User: The target is a bacterial virulence factor domain-containing protein.

Target sequence: MLYDRASCNHLNSRDTDLMAEYQILSWHEIPAQIRVKDDEGRVQFELSPRFQEKIDEEAMKRGLAGSDEYLEGWKWGKKVQREGSAKEVAEALRQELEAAFEQ

Starting binder: EEEEEEESEEEKLEKLKRLFKKLLEEFRKELEEAKKKGEEFSLSEFRRRAIKWLLRVLDVDDDNMEDFKKIMKKFWKRLKKIFEEILKQ

The predicted pose of the binder on its target:
Amino acid sequence: MLYDRASCNHLNSRDTDLMAEYQILSWHEIPAQIRVKDDEGRVQFELSPRFQEKIDEEAMKRGLAGSDEYLEGWKWGKKVQREGSAKEVAEALRQELEAAFEQ
Amino acid sequence: EEEEEEESEEEKLEKLKRLFKKLLEEFRKELEEAKKKGEEFSLSEFRRRAIKWLLRVLDVDDDNMEDFKKIMKKFWKRLKKIFEEILKQ
């Protein structure tokens, strides 16, 4: 036996981890909507109504209801990467934000 | 080879104008219906619903949020004037 062949290279690297990118639409520090996208699509939805109720209450306390300053409070958060499909990340974020509201 | 498609500024502007026209029509319709039925009209509730809807439909993000707010302020001033004029009648 004089020669061994070089081994065949197998490209079996398969990355099943999905990365999603999310942003949270907030009025000041109070979240209202979640936008999540991955390579396959995009999911966007509203949080439970109590977040909107809290935003409305806070705007009234600050005397901003019906003013330009109310509009200025709306901001999209930074784009954040997170492992998972868009659906998985969206559901996780929803649960985390809903739980944080109870604090 | 895939070609990246990006809405031109003209396309975004036309979409915005169309959506504002639709909002103005909805506003007048709801206000007239409330007036006709003797029901109260909540401007605060309409604004919250309209802003939420626009932010979903327009694909506003970090890059164009300030421009969106500028345009919204001008539109809202005009809407408020119309609202006050109708209420005086």
């Amino acid at each position: 036996m004089l020669y061994d062949r070089a081994s065949c290279n197998h490209l079996n690297s398969r990355d099943t981890d999905l990365m999603a990118e999310y942003q949270i639409l907030s009025w000041h520090e109070i979240p209202a909507q979640i936008r999540v996208k991955d390579d396959e699509g995009r999911v966007q939805f509203e949080l439970s109504p109590r977040f909107q109720e809290k935003i409305d209450e806070e705007a009234m306390k600050r005397g901003l209801a019906g003013s330009d300053e109310y509009l200025e409070g709306w901001k999209w958060g930074k784009k954040v990467q997170r492992e998972g499909s868009a659906k998985e990340v969206a559901e996780a974020l929803r649960q985390e934000l809903e739980a944080a509201f109870e604090q | 080879e895939e070609e990246e498609e990006e809405e031109s500024e003209e396309e975004k502007l036309e979409k915005l104008k169309r959506l504002f026209k639709k909002l103005l029509e909805e506003f007048r319709k709801e206000l007239e219906e409330a007036k006709k039925k003797g029901e109260e009209f909540s401007l605060s509730e309409f604004r919250r619903r309209a802003i939420k809807w626009l932010l979903r439909v327009l694909d506003v993000d970090d890059d164009n949020m300030e421009d969106f707010k500028k345009i919204m302020k001008k539109f809202w001033k005009r809407l408020k004037k119309i609202f006050e004029e109708i209420l005086k009648q």

Expert: Every structure and outcome here comes from a computed prediction of the interface, not from measurement.

User: Round 1 changes binder Glu5 to Pro, Glu7 to Met and Arg48 to Met. The loop glutamates have no steady contacts, while Arg48, in helix 2, grazes target Gln52 and Tyr70. What happens?

Expert: The design ranks better and becomes the running best. Met48 packs against target Met60, Ala65 and Tyr70, and binder Arg56 gains packing with target Glu46. Methionine probably suits this nonpolar patch better than charged arginine, though the loop substitutions could contribute without steady contacts.

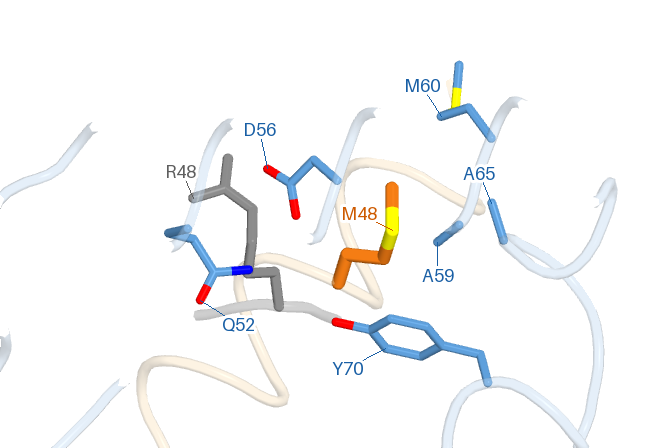
Binder Arg48 to Met, old side chain gray and new orange, with target residues including Met60, Ala65 and Tyr70 in blue. Dashes in these pictures mark polar contacts in a single prediction; the text follows the consensus of the predictions, so the two can differ.

User: Round 2 changes that Met48 to Gln, and Leu55 to Ser. Leu55, also in helix 2, rests against target Trp74.

Expert: It ranks far worse, with no reliable placement of the binder. Both substitutions make hydrophobic contact points polar, which plausibly undermines packing.

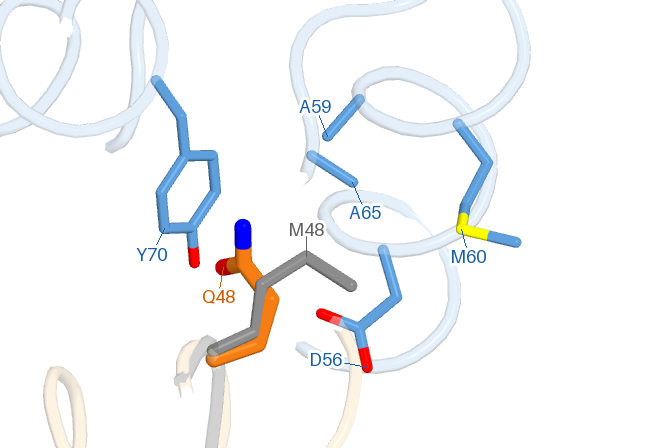
Binder Met48 to Gln, overlaid on the earlier pose, near target Met60, Ala65 and Tyr70.

User: Round 3 makes Glu1 to Asp, Met48 to Arg, Arg56 to Lys and Asp61 to Glu. Glu1 has no steady partner, Met48 covers the nonpolar patch, Arg56 forms a salt bridge with target Glu46, and loop residue Asp61 brushes target Arg35 and Trp76.

Expert: This ranks far worse. Glu61 gains salt bridges to target Arg35 and Arg42, but Lys56 keeps only packing with target Glu46, and Arg48 lacks the contact with target Met60. Those losses may outweigh the new charge pairs.

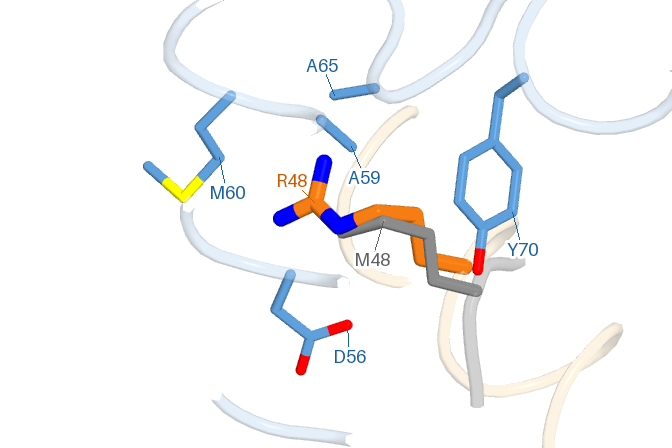
Binder Met48 to Arg beside target Met60, Ala65 and Tyr70.

User: Round 4 tries Glu1 to Gln and Asp62 to Asn, both in loops. Only Asp62 has a partner, hydrogen bonding to target Gln23.

Expert: The pair ranks worse. Asn62 only skims target Gln23, and binder Arg56 loses its packing with target Glu46, although Met48 picks up target Asp56. The lost hydrogen bond may contribute.

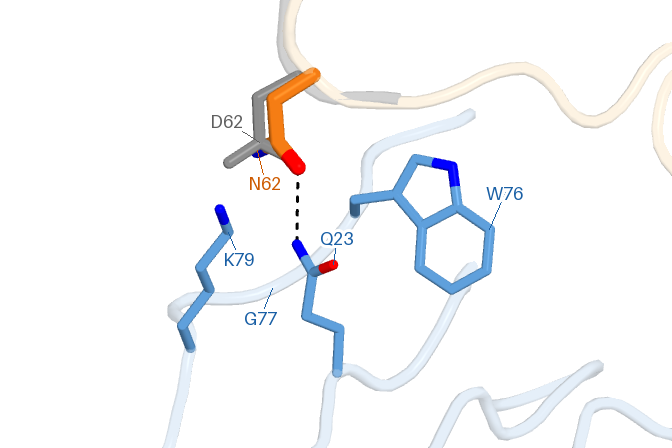
Binder Asp62 to Asn near target Gln23, Trp76 and Gly77.

User: Round 5 combines Glu1 to Gln, Ile51 to Ala, Arg56 to Pro and Trp76 to Phe. Glu1 is free, Ile51 in helix 2 lies against target Tyr70 and Leu71, Arg56 pairs with target Glu46, and the binder's Trp76, in helix 3, meets target Gly66.

Expert: The combination ranks worse. Phe76 spreads over target Gly66, Ser67 and Leu71, but Ala51 hardly reaches its partners, Pro56 loses the salt bridge, and Met48 leaves target Met60. Proline could also distort helix 2, though no cause is isolated.

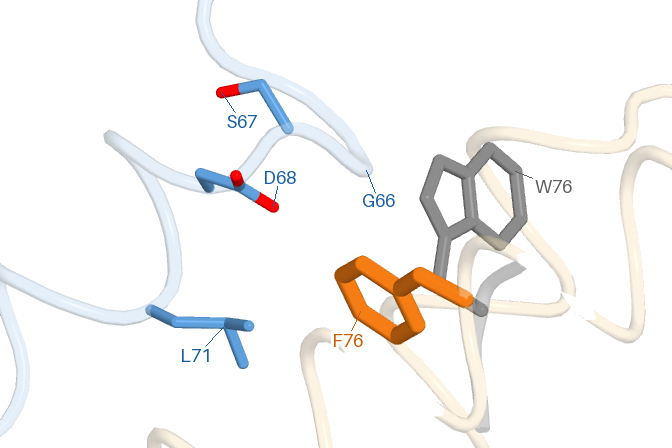
Binder Trp76 to Phe with target Gly66, Ser67 and Leu71.

User: Round 6 makes Leu55 to Phe, Arg56 to Val, Glu66 to Arg and Lys73 to Tyr. The first two contact target Trp74 and Glu46 respectively. In helix 3, Glu66 sits near the like-charged target Glu72, while Lys73 bridges to that glutamate and touches target Asp68.

Expert: The result ranks far worse, and its docking is uncertain. Removing salt bridges may cost more than relieving repulsion gains.

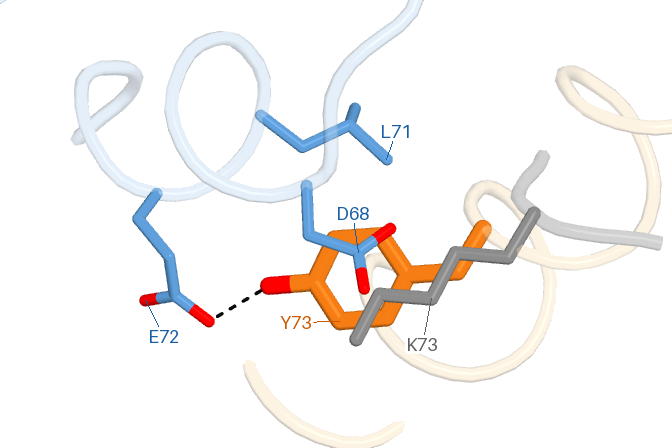
Binder Lys73 to Tyr near target Asp68, Leu71 and Glu72.

User: What about round 7, Val60 to Phe and Met65 to Ala? Val60's loop backbone hydrogen bonds to target Arg35 and Trp76, and Met65 in helix 3 lightly touches target Leu25, Trp74 and Trp76.

Expert: It ranks far worse, leaving no trustworthy contacts to read. A bulky ring might displace the loop, while alanine removes nonpolar surface nearby.

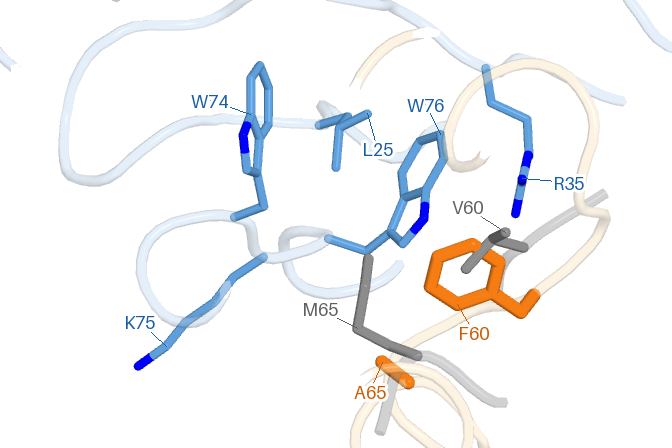
Binder Val60 to Phe and Met65 to Ala with target Leu25, Arg35, Trp74 and Trp76.

User: Round 8 changes Asp59 to Leu and Asp61 to Phe in that loop. Asp59 forms salt bridges with target Arg35 and Arg42, and Asp61 grazes target Arg35 and Trp76.

Expert: This variant ranks far worse and has no dependable pose. The target's arginines probably need an acidic partner, which neither hydrophobic replacement supplies.

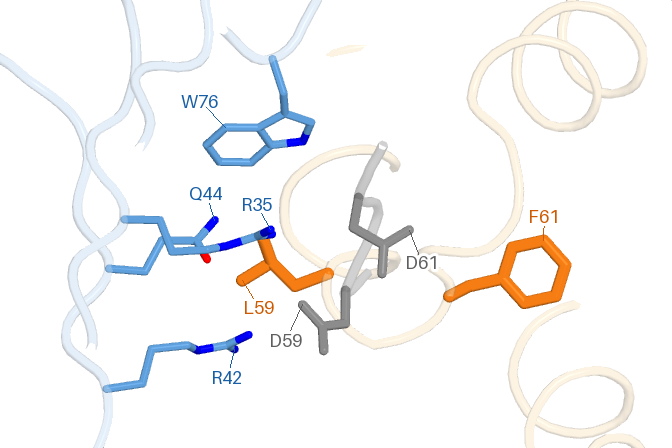
Binder Asp59 to Leu and Asp61 to Phe, overlaid on the earlier pose, near target Arg35 and Arg42.

User: Round 9 tries Arg47 to Leu, Arg56 to His and Asp61 to Glu. Arg47, in helix 2, hydrogen bonds to the backbone of target Ala65 and Ser67. Arg56 pairs with target Glu46, and Asp61 skims target Arg35 and Trp76.

Expert: Together they rank far worse. The complex is too uncertain to assign blame, though mostly neutral histidine is probably a poor salt bridge partner.

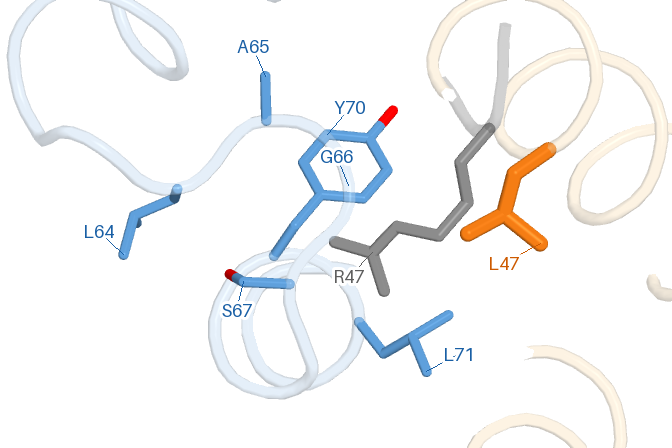
Binder Arg47 to Leu beside target Ala65, Gly66 and Ser67.

User: Round 10 makes Glu1 to Ser, Arg47 to Val and Val60 to Ala. Glu1 is free, Arg47 bonds to that same target loop, and Val60's backbone holds target Arg35 and Trp76.

Expert: Again the design ranks far worse, without a credible placement. Valine is less favorable in helices, and alanine may support the binder's loop poorly, but both explanations are guesses.

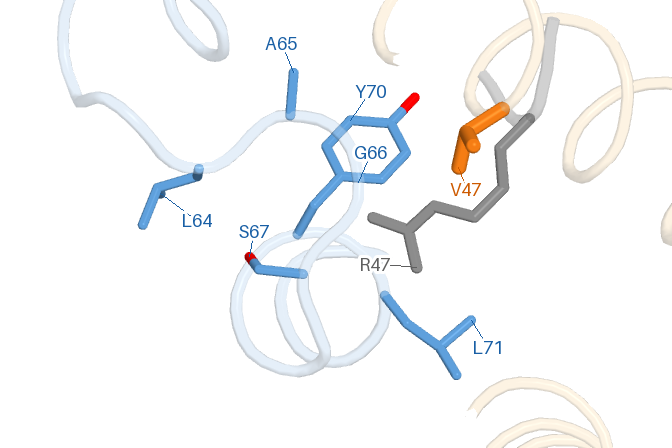
Binder Arg47 to Val beside target Ala65, Gly66 and Ser67.

User: Round 11 changes Glu45 to Leu, Arg56 to His, Glu66 to Asp and Lys69 to Met. Glu45 brushes target Met60, Arg56 pairs with target Glu46, and Glu66 neighbors target Glu72. Lys69, in helix 3, touches target Leu71, bridges to target Glu72, and hydrogen bonds to the target backbone at Glu72 and Trp74.

Expert: The set ranks far worse, and no clear pose emerges. Methionine cannot reproduce lysine's polar network, making it one reasonable suspect.

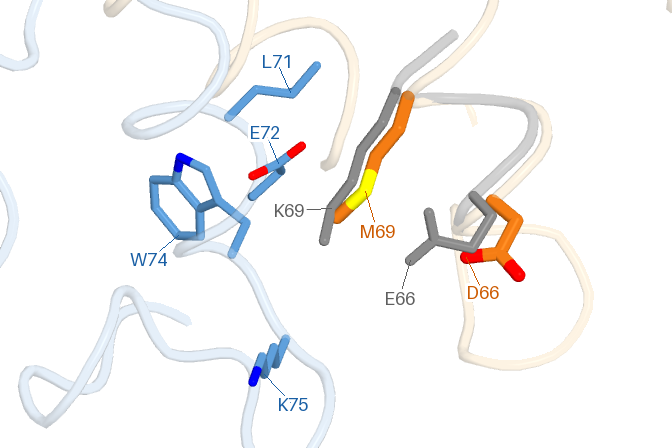
Binder Lys69 to Met and Glu66 to Asp near target Leu71, Glu72 and Trp74.

User: Round 12 brings Arg56 to Gln, Asp61 to Ser, Glu66 to Lys and Lys73 to Phe. Arg56 and Lys73 bridge to target Glu46 and Glu72 respectively, Glu66 sits near the latter, and Asp61 grazes target Arg35.

Expert: It ranks far worse, with the binder's position unresolved. As in round 6, a positive charge at binder position 66 apparently cannot make up for the accompanying losses.

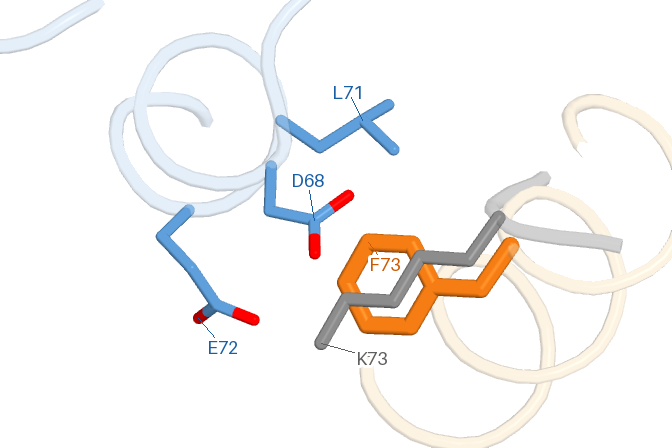
Binder Lys73 to Phe near target Asp68, Leu71 and Glu72.

User: Round 13 makes Ile51 to Leu, Arg56 to Gln, Asp62 to Glu and Met72 to Arg. Their target partners are, in order, Tyr70 with Leu71, Glu46, Gln23, and Leu71 again.

Expert: This also ranks far worse and yields no reliable interface. Charge against target Leu71, or loss of the salt bridge to target Glu46, could be responsible.

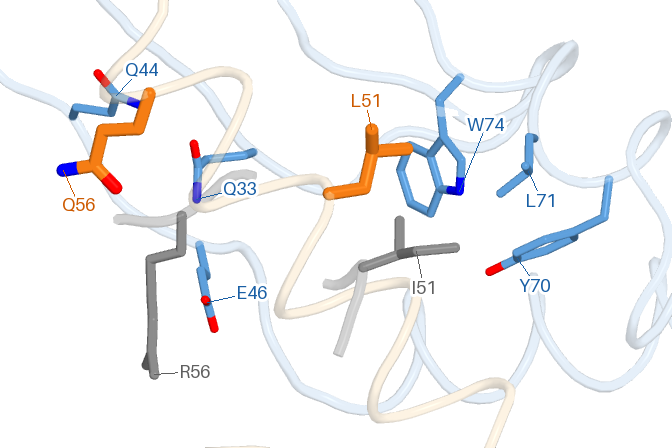
Binder Ile51 to Leu and Arg56 to Gln with target Glu46, Tyr70 and Leu71.

User: Round 14 pairs Ile51 to Ala with Lys70 to Glu. Ile51 lies against target Tyr70 and Leu71, while Lys70 in helix 3 has no steady contact.

Expert: The pair ranks far better and becomes the running best. Ala51 only grazes those partners, and Glu70 has none. Binder Trp76 gains target Leu71, while Met48 loses target Met60. A smaller residue might let the helices settle differently, but Ala51 also appears in round 5, and the contacts do not explain so large a gain.

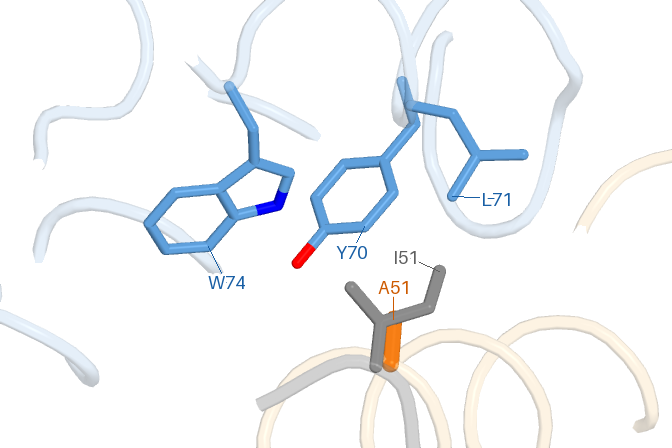
Binder Ile51 to Ala with target Tyr70, Leu71 and Trp74.

User: Round 15 tries Glu4 to Ile, Ala51 to Thr, Asp61 to Thr and Trp76 to Phe. Glu4 is free, and Ala51 and Asp61 make only their light contacts. Binder Trp76 covers target Gly66, Ser67 and Leu71, hydrogen bonding to the backbone of the first two.

Expert: It ranks better, so all four carry forward. Thr51 packs against target Tyr70 and Leu71, Phe76 keeps the packing without the hydrogen bonds, and contacts at Ile4 and Thr61 are unchanged. Threonine may offer a useful intermediate size, though its contribution is not isolated.

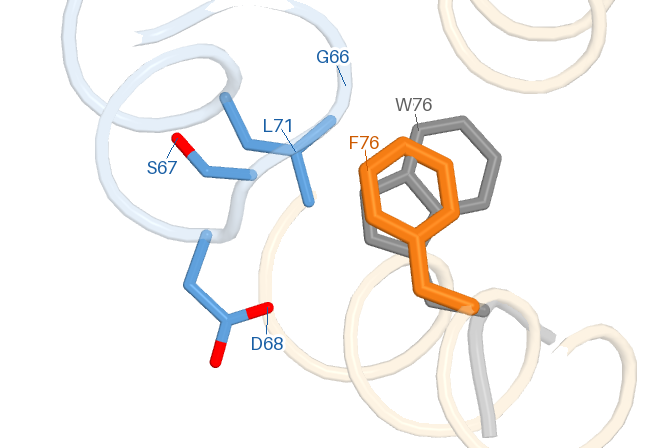
Binder Trp76 to Phe with target Gly66, Ser67 and Leu71.

User: Round 16 changes Ser44 to Gly and Arg47 to Leu. These helix 2 residues hydrogen bond to the backbone of target Ala65 and Gly66 respectively.

Expert: The design ranks about the same, so the running best stands. Gly44 hardly touches the target, Leu47 packs against target Gly66, and binder Lys80 gains a hydrogen bond there, perhaps compensating. Target Leu71 exchanges contact with binder Thr51 for Lys73.

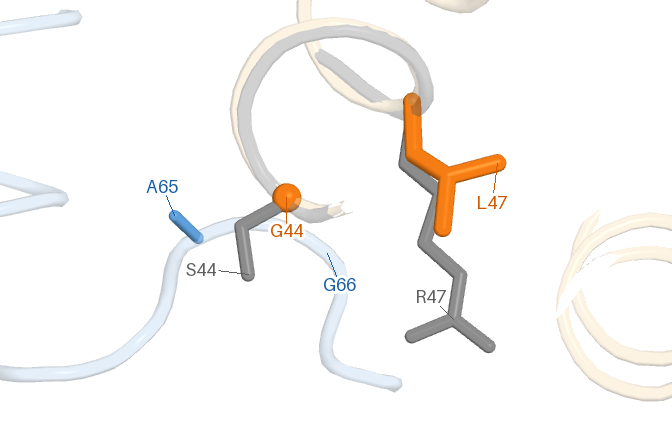
Binder Ser44 to Gly and Arg47 to Leu beside target Ala65 and Gly66.

User: Round 17 makes Ser8 to Thr, Arg28 to Lys and Asp62 to Glu. The first two lack steady contacts, and Asp62 now only brushes target Gln23 and Trp76.

Expert: The ranking is essentially unchanged, and nothing carries forward. Glu62 hydrogen bonds to target Gln23, presumably through its longer reach, without evident benefit.

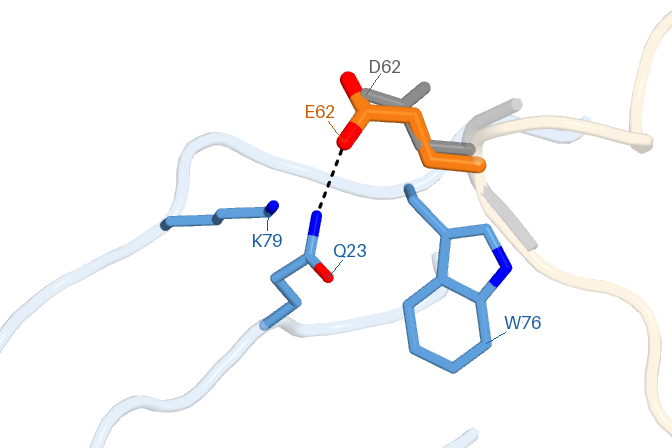
Binder Asp62 to Glu near target Gln23, Trp76 and Lys79.

User: Round 18 pairs Glu2 to Asn with Arg47 to Leu. Glu2 is free, while Arg47 touches and hydrogen bonds to target Gly66.

Expert: It ranks about level with the running best, which stays. Leu47 keeps the packing, binder Lys80 again bonds to target Gly66, and Ser44 loses its hydrogen bond. Arginine thus seems dispensable here, at least in this background.

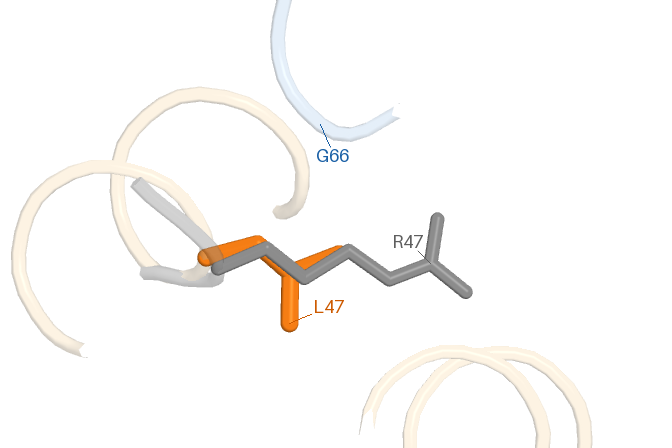
Binder Arg47 to Leu beside target Gly66.

User: Round 19 tries Glu1 to Met, Met65 to Trp and Lys69 to Glu. Glu1 is free, Met65 skims target Leu25, Trp74 and Trp76, and Lys69 holds its network with target Leu71, Glu72 and Trp74.

Expert: This one ranks worse. Trp65 packs against all three partners and hydrogen bonds to the backbone of target Trp74, while Met1 grazes target Lys87. Glu69, however, loses lysine's polar bonds and puts negative charge beside target Glu72, which probably outweighs the added packing.

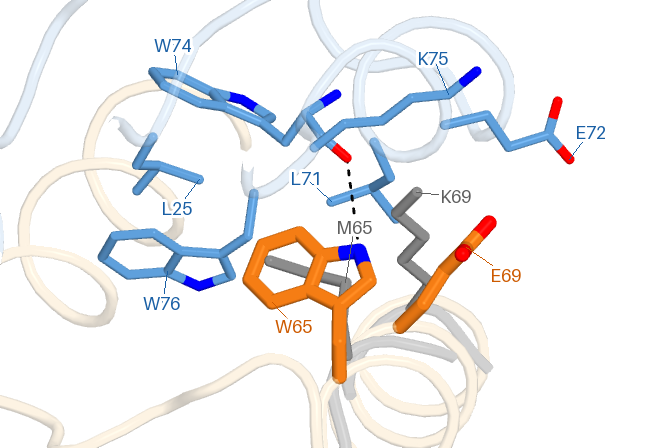
Binder Lys69 to Glu and Met65 to Trp with target Leu25, Glu72, Trp74 and Trp76.

User: Which design is best overall?

Expert: The round 15 design, which ranks far better than the start and has a confidently predicted interface. Relative to the start, it carries Glu4 to Ile, Glu5 to Pro, Glu7 to Met, Arg48 to Met, Ile51 to Thr, Asp61 to Thr, Lys70 to Glu and Trp76 to Phe.

Final binder: EEEIPEMSEEEKLEKLKRLFKKLLEEFRKELEEAKKKGEEFSLSEFRMRATKWLLRVLDVTDDNMEDFKEIMKKFFKRLKKIFEEILKQ

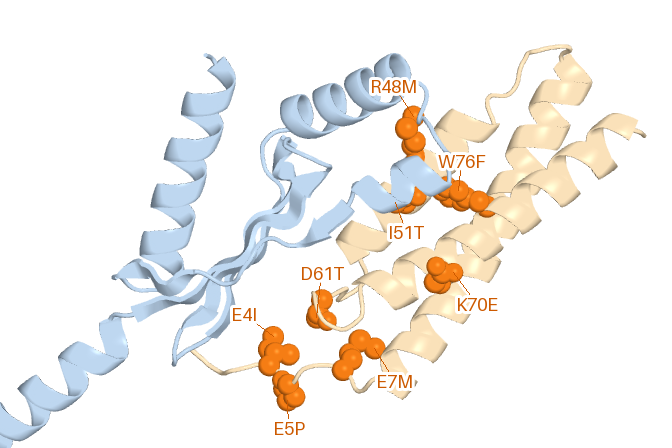
The whole final complex, with the target pale blue, the binder pale orange and side chains that differ from the start as orange spheres.

User: What does this target want from a binder?

Expert: The predictions favor a largely nonpolar center: binder Met48 against target Ala65 and Tyr70, Leu55 against target Trp74, and Met72 and an aromatic residue at position 76 against target Leu71. A modest side chain such as threonine fits binder position 51.

Around that center, they favor complementary charges: binder Asp59 facing target Arg35 and Arg42, Arg56 facing target Glu46, and Lys69 and Lys73 facing target Glu72. The best design also keeps binder Val60's backbone bonds to target Arg35 and Trp76, while binder positions 44 and 47 appear more tolerant.

Because the substitutions come in groups, these preferences remain inferences. The predictions argue against making binder positions 48, 55 or 72 polar, and against trading established salt bridges for extra hydrophobic bulk.